# Replacing a nanobody's side chains against a DUF3081 protein

Our target was a DUF3081 domain-containing protein from Colwelliaceae: MQNSFDLKTCLMAYNKIIDYGEKDGEVYRLNGFSAWSDFDGYHCFIQYRTVLLTLMFHGKYALDYELKDDLTQFEKHLVKFVSH

Our starting binder was this nanobody, numbered sequentially along its chain: EVQLVESGGGLVQTGDSLRLSCAASGSNLRLSTWAWFRQAPGKQRELVARVIGANYTDYADFAKVRFTISRDTAKQTVYLQMSSLRPEDTAVYYCAVDVGGHNYWGQGTQVTVSS

Backbone model:
Amino acid sequence: MQNSFDLKTCLMAYNKIIDYGEKDGEVYRLNGFSAWSDFDGYHCFIQYRTVLLTLMFHGKYALDYELKDDLTQFEKHLVKFVSH
Amino acid sequence: EVQLVESGGGLVQTGDSLRLSCAASGSNLRLSTWAWFRQAPGKQRELVARVIGANYTDYADFAKVRFTISRDTAKQTVYLQMSSLRPEDTAVYYCAVDVGGHNYWGQGTQVTVSS
Repeated sequence: MQNSFDLKTCLMAYNKIIDYGEKDGEVYRLNGFSAWSDFDGYHCFIQYRTVLLTLMFHGKYALDYELKDDLTQFEKHLVKFVSH
Repeated sequence: EVQLVESGGGLVQTGDSLRLSCAASGSNLRLSTWAWFRQAPGKQRELVARVIGANYTDYADFAKVRFTISRDTAKQTVYLQMSSLRPEDTAVYYCAVDVGGHNYWGQGTQVTVSS
């Protein structure tokens, strides 16, 4: 199930990285997160280690990960990140 | 550094099919986004199709029915299968890869569709 947290939380994280992160080329970095956008700006990405979160239109997002433990760590760090 | 090599372009007739390939060398591309763009003379470059991560695909409206993007992660290769080609599909087709926000572009391959 890829709906362990809502799109609003993902968007808050993305905006926080963009607003407060350090820009390196087209990528913003903060607290181990990286954020950037697709070639034409249609999709936004958040990466933490080996996990990629893709923000899509119409209230959707997707997660790409190898191991469930990697996803669990991503979720834990994302929730903490957004709470501060 | 990532190098992209496109192949499969050429001159074909209306109604033909072509399969474009784009092979990458270099970095680990597991979490990459691959895309095909095209640019016809005098026009802006436009998205044809993309594949994000393992399985998410997205297509331009003109491509949804006639074109299919796919990737082979083991070969670090992406394909564009084009069917029912029309003269308006004539363009240089570019492969692009985004790896962690770093964009890499191929040199392009010419596709020409005669009537």

Every structure and binding effect here was computed, so however believable, none is a measurement.

## Round 1: R50E, A96W and N103L

We began with R50E, A96W and N103L in the binder, and predicted affinity was much lower. In the template, meaning the best design so far, R50 of CDR2 formed salt bridges with target D38 and D40, while A96 and N103 of CDR3 lay against target F39. The variant could not be placed reliably. A glutamate facing aspartates would be expected to repel them, though the bulky tryptophan may also have crowded F39.

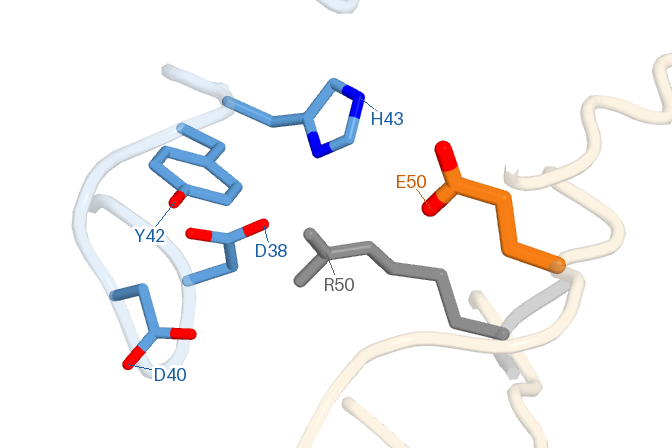
Binder R50E beside target D38, D40, Y42 and H43, with the old side chain gray, the new one orange and target residues blue. These views use one predicted model apiece and draw its polar contacts as dashes; the description keeps to bonds found in a majority of the models.

## Round 2: R50T

With R50T alone, predicted affinity was again far lower, and no dependable binding arrangement emerged. Notice that threonine brought no opposing charge. It simply lacked the reach and positive charge that had paired arginine with target D38 and D40, which suggested that the binder depended on those salt bridges.

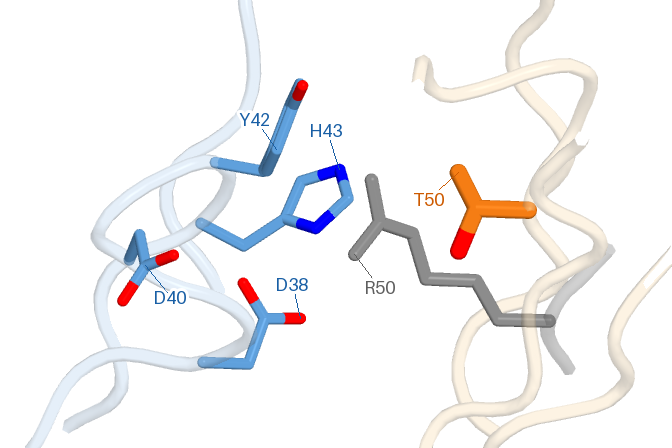
Binder R50T near target D38, D40, Y42 and H43.

## Round 3: L31I, R50I and D98M

Next came L31I, R50I and D98M, with a far lower predicted affinity. Binder L31, in CDR1, had rested on target T50, L52 and D64, and binder D98, in CDR3, had hydrogen-bonded to target W36. The model could not settle on a complex. Losing R50 was probably enough to explain that, so we learned little about the other replacements.

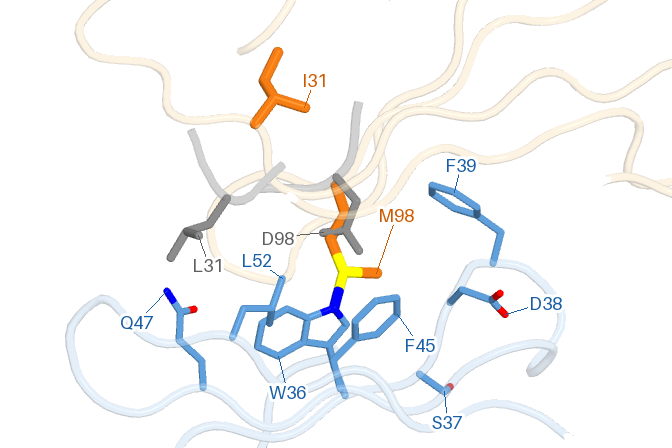
Binder D98M and L31I with target W36, D38, F39, Q47 and L52.

## Round 4: L31F, Y56P and D98G

Together, L31F, Y56P and D98G lowered predicted affinity. The phenylalanine kept the leucine's partners and added target Q47 and V51, and binder T33 came to rest on target F39. But proline in CDR2 gave up the tyrosine's packing against target H43 and M56, while glycine lost the hydrogen bond to target W36 and only grazed F39. Those losses plausibly outweighed the gains.

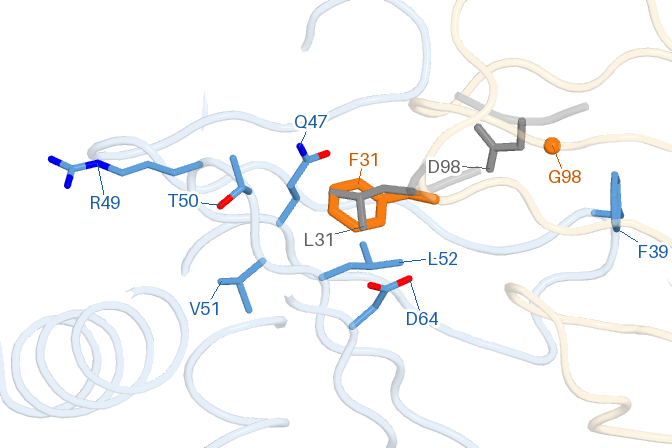
Binder L31F and D98G with target F39, Q47, T50, V51, L52 and D64.

## Round 5: G53A, V99L and H102R

For G53A, V99L and H102R, predicted affinity was higher, and all three entered the template. In CDR2, glycine 53 had only brushed target D64, whereas alanine's methyl group sat against it. Neither new CDR3 side chain held a lasting target contact. Binder R50 and D58 gained packing on target Y42, while binder I52 left target H43 and F45. Alanine may have filled a small gap or steadied its loop, but we could not separate its effect from the others.

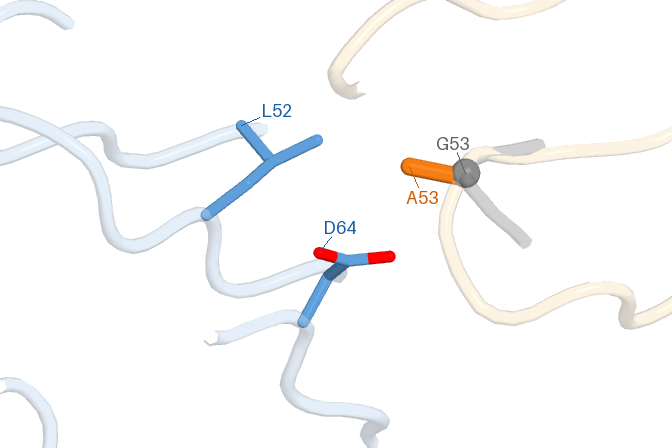
Binder G53A beside target L52 and D64.

## Round 6: A35W, A54R and G100W

The combination A35W, A54R and G100W left predicted affinity much lower. The tryptophans did find partners: target D38 and F39 for binder position 35, and target Q47 and L52 for position 100. However, the backbone hydrogen bond from binder position 54 to target D64 disappeared. Binder R30, in CDR1, also lost its hydrogen bond to the target's T50 backbone and its salt bridge with D64. The added bulk may have pushed the binder off its established contacts.

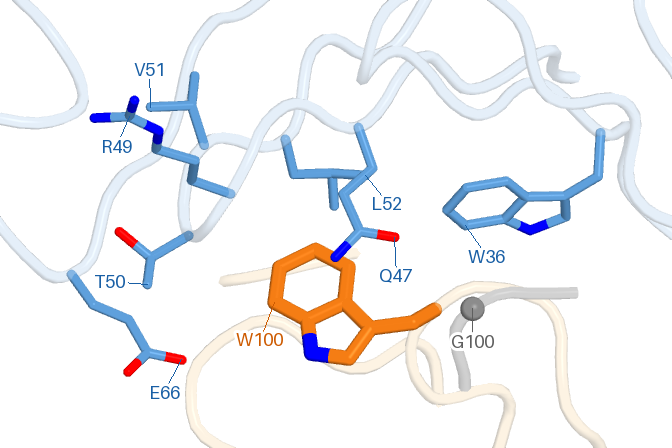
Binder G100W among target W36, Q47, T50 and L52.

## Round 7: D98N

After D98N, predicted affinity was essentially unchanged, and the template stayed as it was. Asparagine kept the hydrogen bond to target W36 and the packing on F39, while removing a negative charge near target D38. Elsewhere, binder L31 gained target Q47 and binder W105 lost F39. We might have expected the relieved repulsion to help, but apparently either the charge mattered little or the changes cancelled.

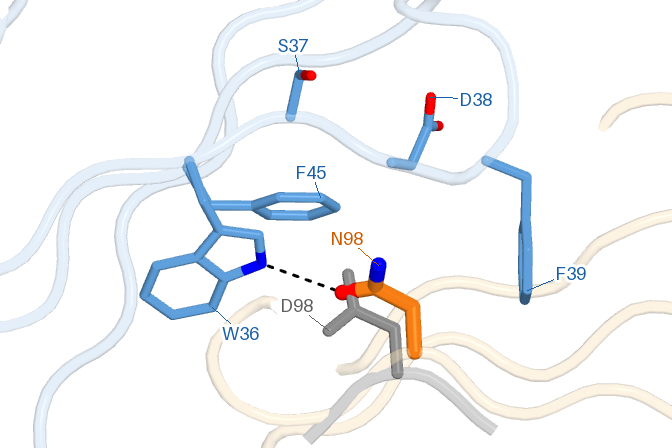
Binder D98N beside target W36, S37, D38 and F39.

## Round 8: L31N, I52V and G101S

Predicted affinity was far lower with L31N, I52V and G101S. Previously, binder L31 had covered target L52 and its neighbors, binder I52 had leaned on target T54, and binder G101 had skimmed target E26, V27 and W36. No trustworthy complex remained to inspect. A polar group on a greasy patch, a shortened side chain or a less flexible CDR3 could each have contributed.

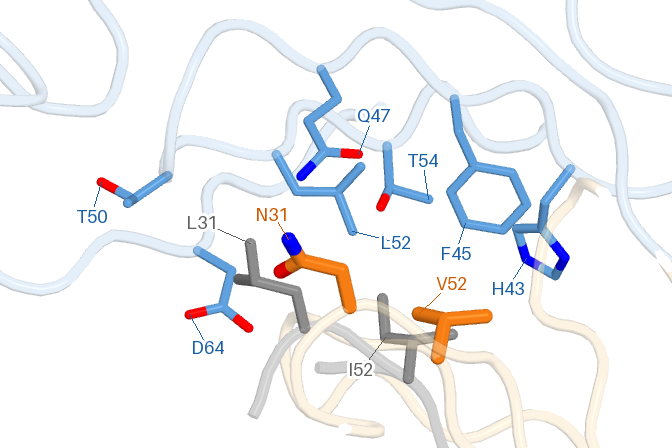
Binder L31N and I52V with target F45, T50, L52, T54 and D64.

## Round 9: I52P, A53Q and D98M

We then saw I52P, A53Q and D98M give a lower predicted affinity. Proline traded target T54 for F45, and glutamine moved from target D64 to A62 and T54, hydrogen-bonding to the latter. Methionine spread along target W36 through F39 but lost the hydrogen bond to W36, and binder D58 came away from target Y42. Broader packing perhaps failed to repay those losses, although the contacts singled out no cause.

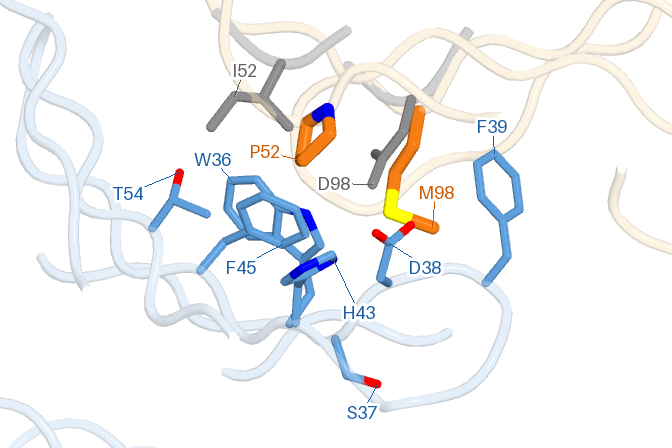
Binder D98M and I52P with target W36, D38, F39, F45 and T54.

## Round 10: L31Y, A96T and G101S

With L31Y, A96T and G101S, predicted affinity was much lower, and the binder's placement was uncertain. Tyrosine enlarged the side chain facing target L52, and threonine put a branched, polar group where alanine had met target F39. G101S had also appeared in round 8, which made it a suspect, but it was never tested alone.

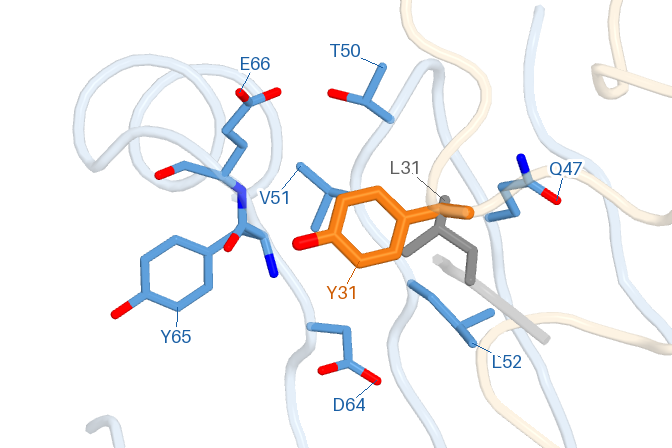
Binder L31Y near target Q47, T50, L52 and D64.

## Round 11: I52R

On its own, I52R made predicted affinity far lower. The isoleucine had packed against target T54, close to H43 and F45, and the arginine variant yielded no convincing complex. This part of the target's sheet probably could not accommodate a long, charged side chain, even with the acidic D38 nearby.

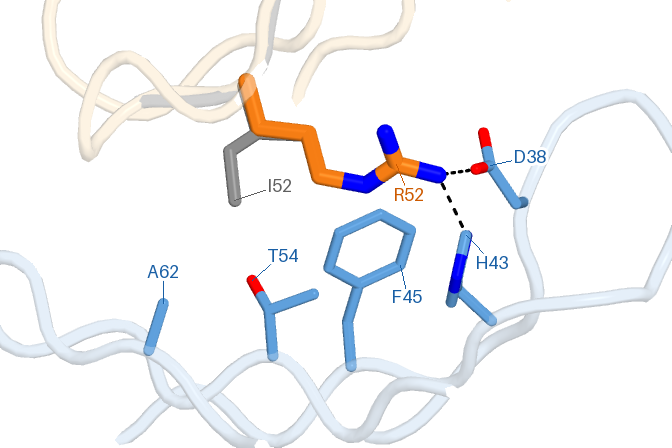
Binder I52R near target D38, H43, F45 and T54.

## Round 12: G100P

The single replacement G100P also gave a much lower predicted affinity, with no reliable placement. Binder G100 had only lightly touched target V27, W36 and Q47, so lost contacts explained little. Recall that tryptophan here had also been part of a poorer design. Perhaps CDR3 needed glycine's small size or backbone freedom.

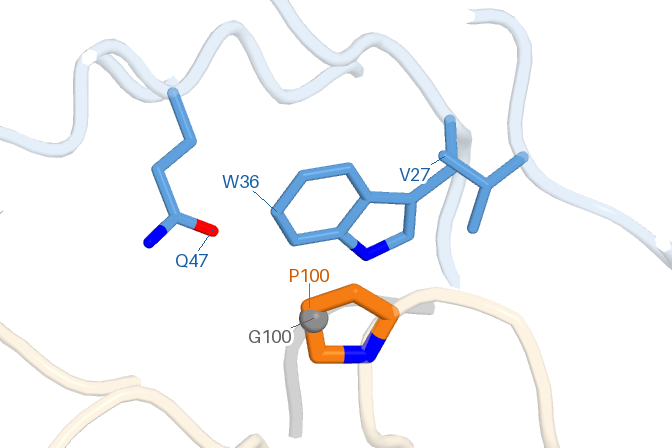
Binder G100P near target V27, W36 and Q47.

## Round 13: A54S

Predicted affinity was higher with A54S, which joined the template. Like alanine, serine hydrogen-bonded to target D64 through its backbone. Binder D58 gained a hydrogen bond to target Y42, while binder R30 and L31 lost their contacts with target D64. The new hydroxyl had no evident partner, so the benefit may have been indirect, through a small shift of CDR2.

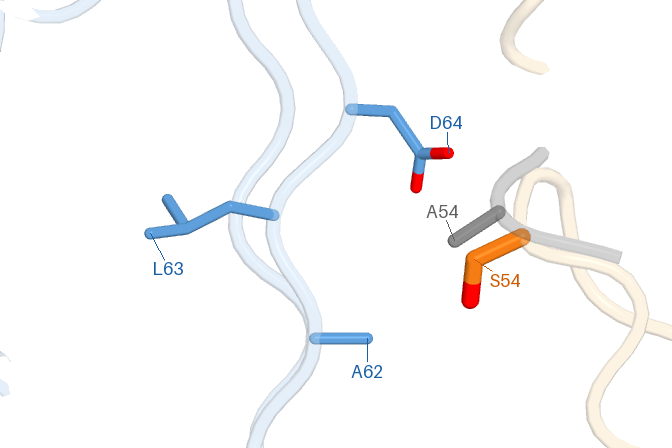
Binder A54S beside target A62, L63 and D64.

## Round 14: R30K, R50L and D98E

For R30K, R50L and D98E, predicted affinity was far lower, and the model found no clear way to seat the binder. R30 had held the target's T50 backbone and formed a salt bridge with E66. Lysine preserved its charge, and glutamate preserved that of D98, but leucine could not pair with target D38 and D40. As before, losing R50 was the likeliest cause.

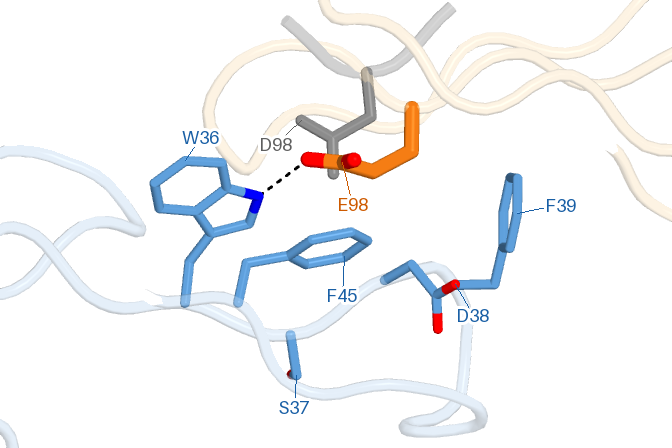
Binder D98E near target W36, S37, D38 and F39.

## Round 15: W34M, I52L and Y56I

The replacements W34M, I52L and Y56I raised predicted affinity and were carried into the template. Binder position 34 made no stable target contact before or after. Leucine 52 exchanged target T54 for H43 and F45, and isoleucine 56 kept the tyrosine's packing on target M56. Binder R50 regained target H43, although binder A53 loosened from target D64 and binder D58 lost its hydrogen bond to target Y42. Leucine's nonpolar fit against the rings offered a reasonable explanation, but no variant isolated it.

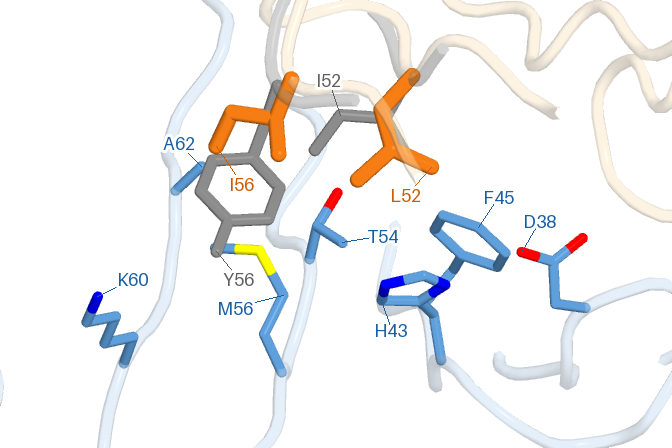
Binder I52L and Y56I with target H43, F45, T54 and M56.

## Round 16: A35T, A53H and S54K

With A35T, A53H and S54K, predicted affinity was much lower. Histidine, where alanine had hardly made contact, packed on target L52, A62 and D64 and hydrogen-bonded to T54 and D64. Lysine also lay against D64, and binder R30 recovered its salt bridge there. Across the interface, though, binder positions 35, 96 and 98 all lost hold of target F39, and binder R50 lost its packing on target D38. Gains around D64 apparently could not make up for loosening that loop.

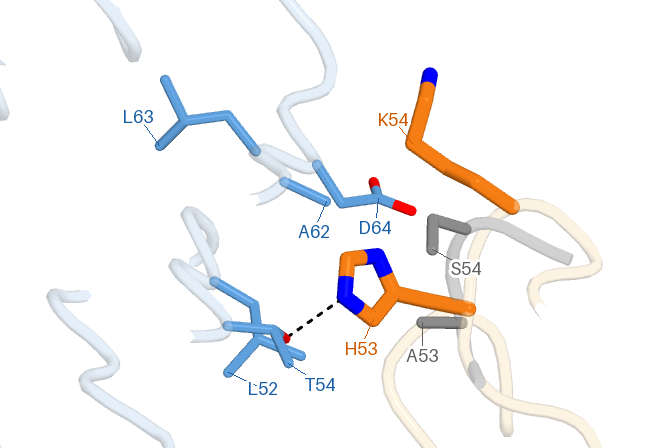
Binder A53H and S54K with target L52, T54, A62 and D64.

## Round 17: T33I, S54G and G101P

T33I, S54G and G101P brought a far lower predicted affinity, and the binder sat differently on the target. The original residues had made only glancing contacts. Now isoleucine met target W36, glycine grazed target F45, and proline lay against target G32, Y48 and R49. Proline may have reshaped CDR3, but with the whole binder repositioned, these contacts could not assign a cause.

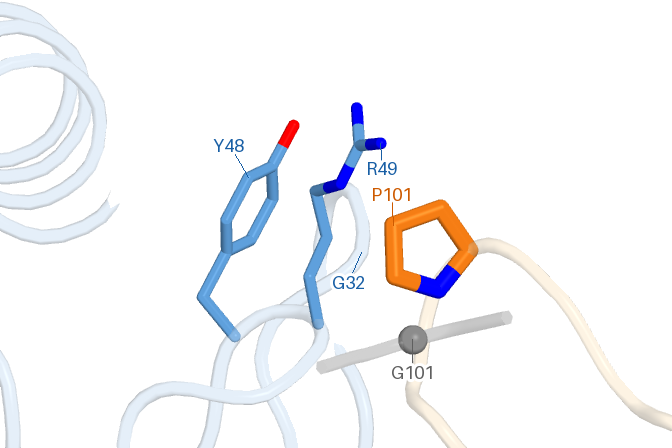
Binder G101P with target G32, Y48 and R49, the old binder laid onto the new pose.

## The resulting design

The best design was the template from round 15, carrying W34M, I52L, G53A, A54S, Y56I, V99L and H102R. Its predicted affinity was much higher than the starting nanobody's, and its interface was modelled with confidence.

Its sequence was: EVQLVESGGGLVQTGDSLRLSCAASGSNLRLSTMAWFRQAPGKQRELVARVLASNITDYADFAKVRFTISRDTAKQTVYLQMSSLRPEDTAVYYCAVDLGGRNYWGQGTQVTVSS

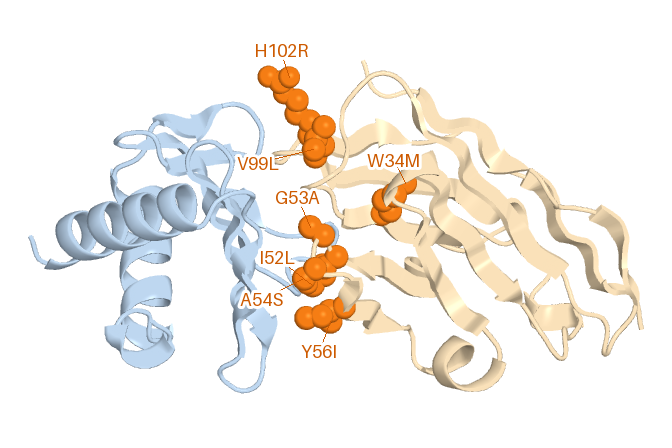
The whole final complex, with the target pale blue, the binder pale orange and side chains that differ from the start as orange spheres.

## What this target wanted

Above all, the predictions favored arginine at binder position 50, paired with target D38 and D40. They also favored keeping target F39 enclosed by the binder's small A35 and A96, aromatic F37 and W105, and polar D98 and N103. At position 98, aspartate and asparagine served about equally, each hydrogen-bonding to target W36.

Along the target's sheet, the favored design used medium-sized nonpolar side chains: binder L31 on target T50 and L52, binder L52 on target H43 and F45, and binder I56 on target M56. At the edges, binder R30 held target E66 and the T50 backbone, and binder D58 rested on target Y42. Small residues were preferred at binder positions 53 and 54, and glycines at 100 and 101, though much of that evidence came from combined replacements.

The clearest things to avoid, according to the predictions, were removing binder R50, placing arginine at 52 and placing proline at 100. Larger side chains often added contacts while predicted affinity fell, especially when the binder's hold on target F39, W36 or the T50 backbone slipped.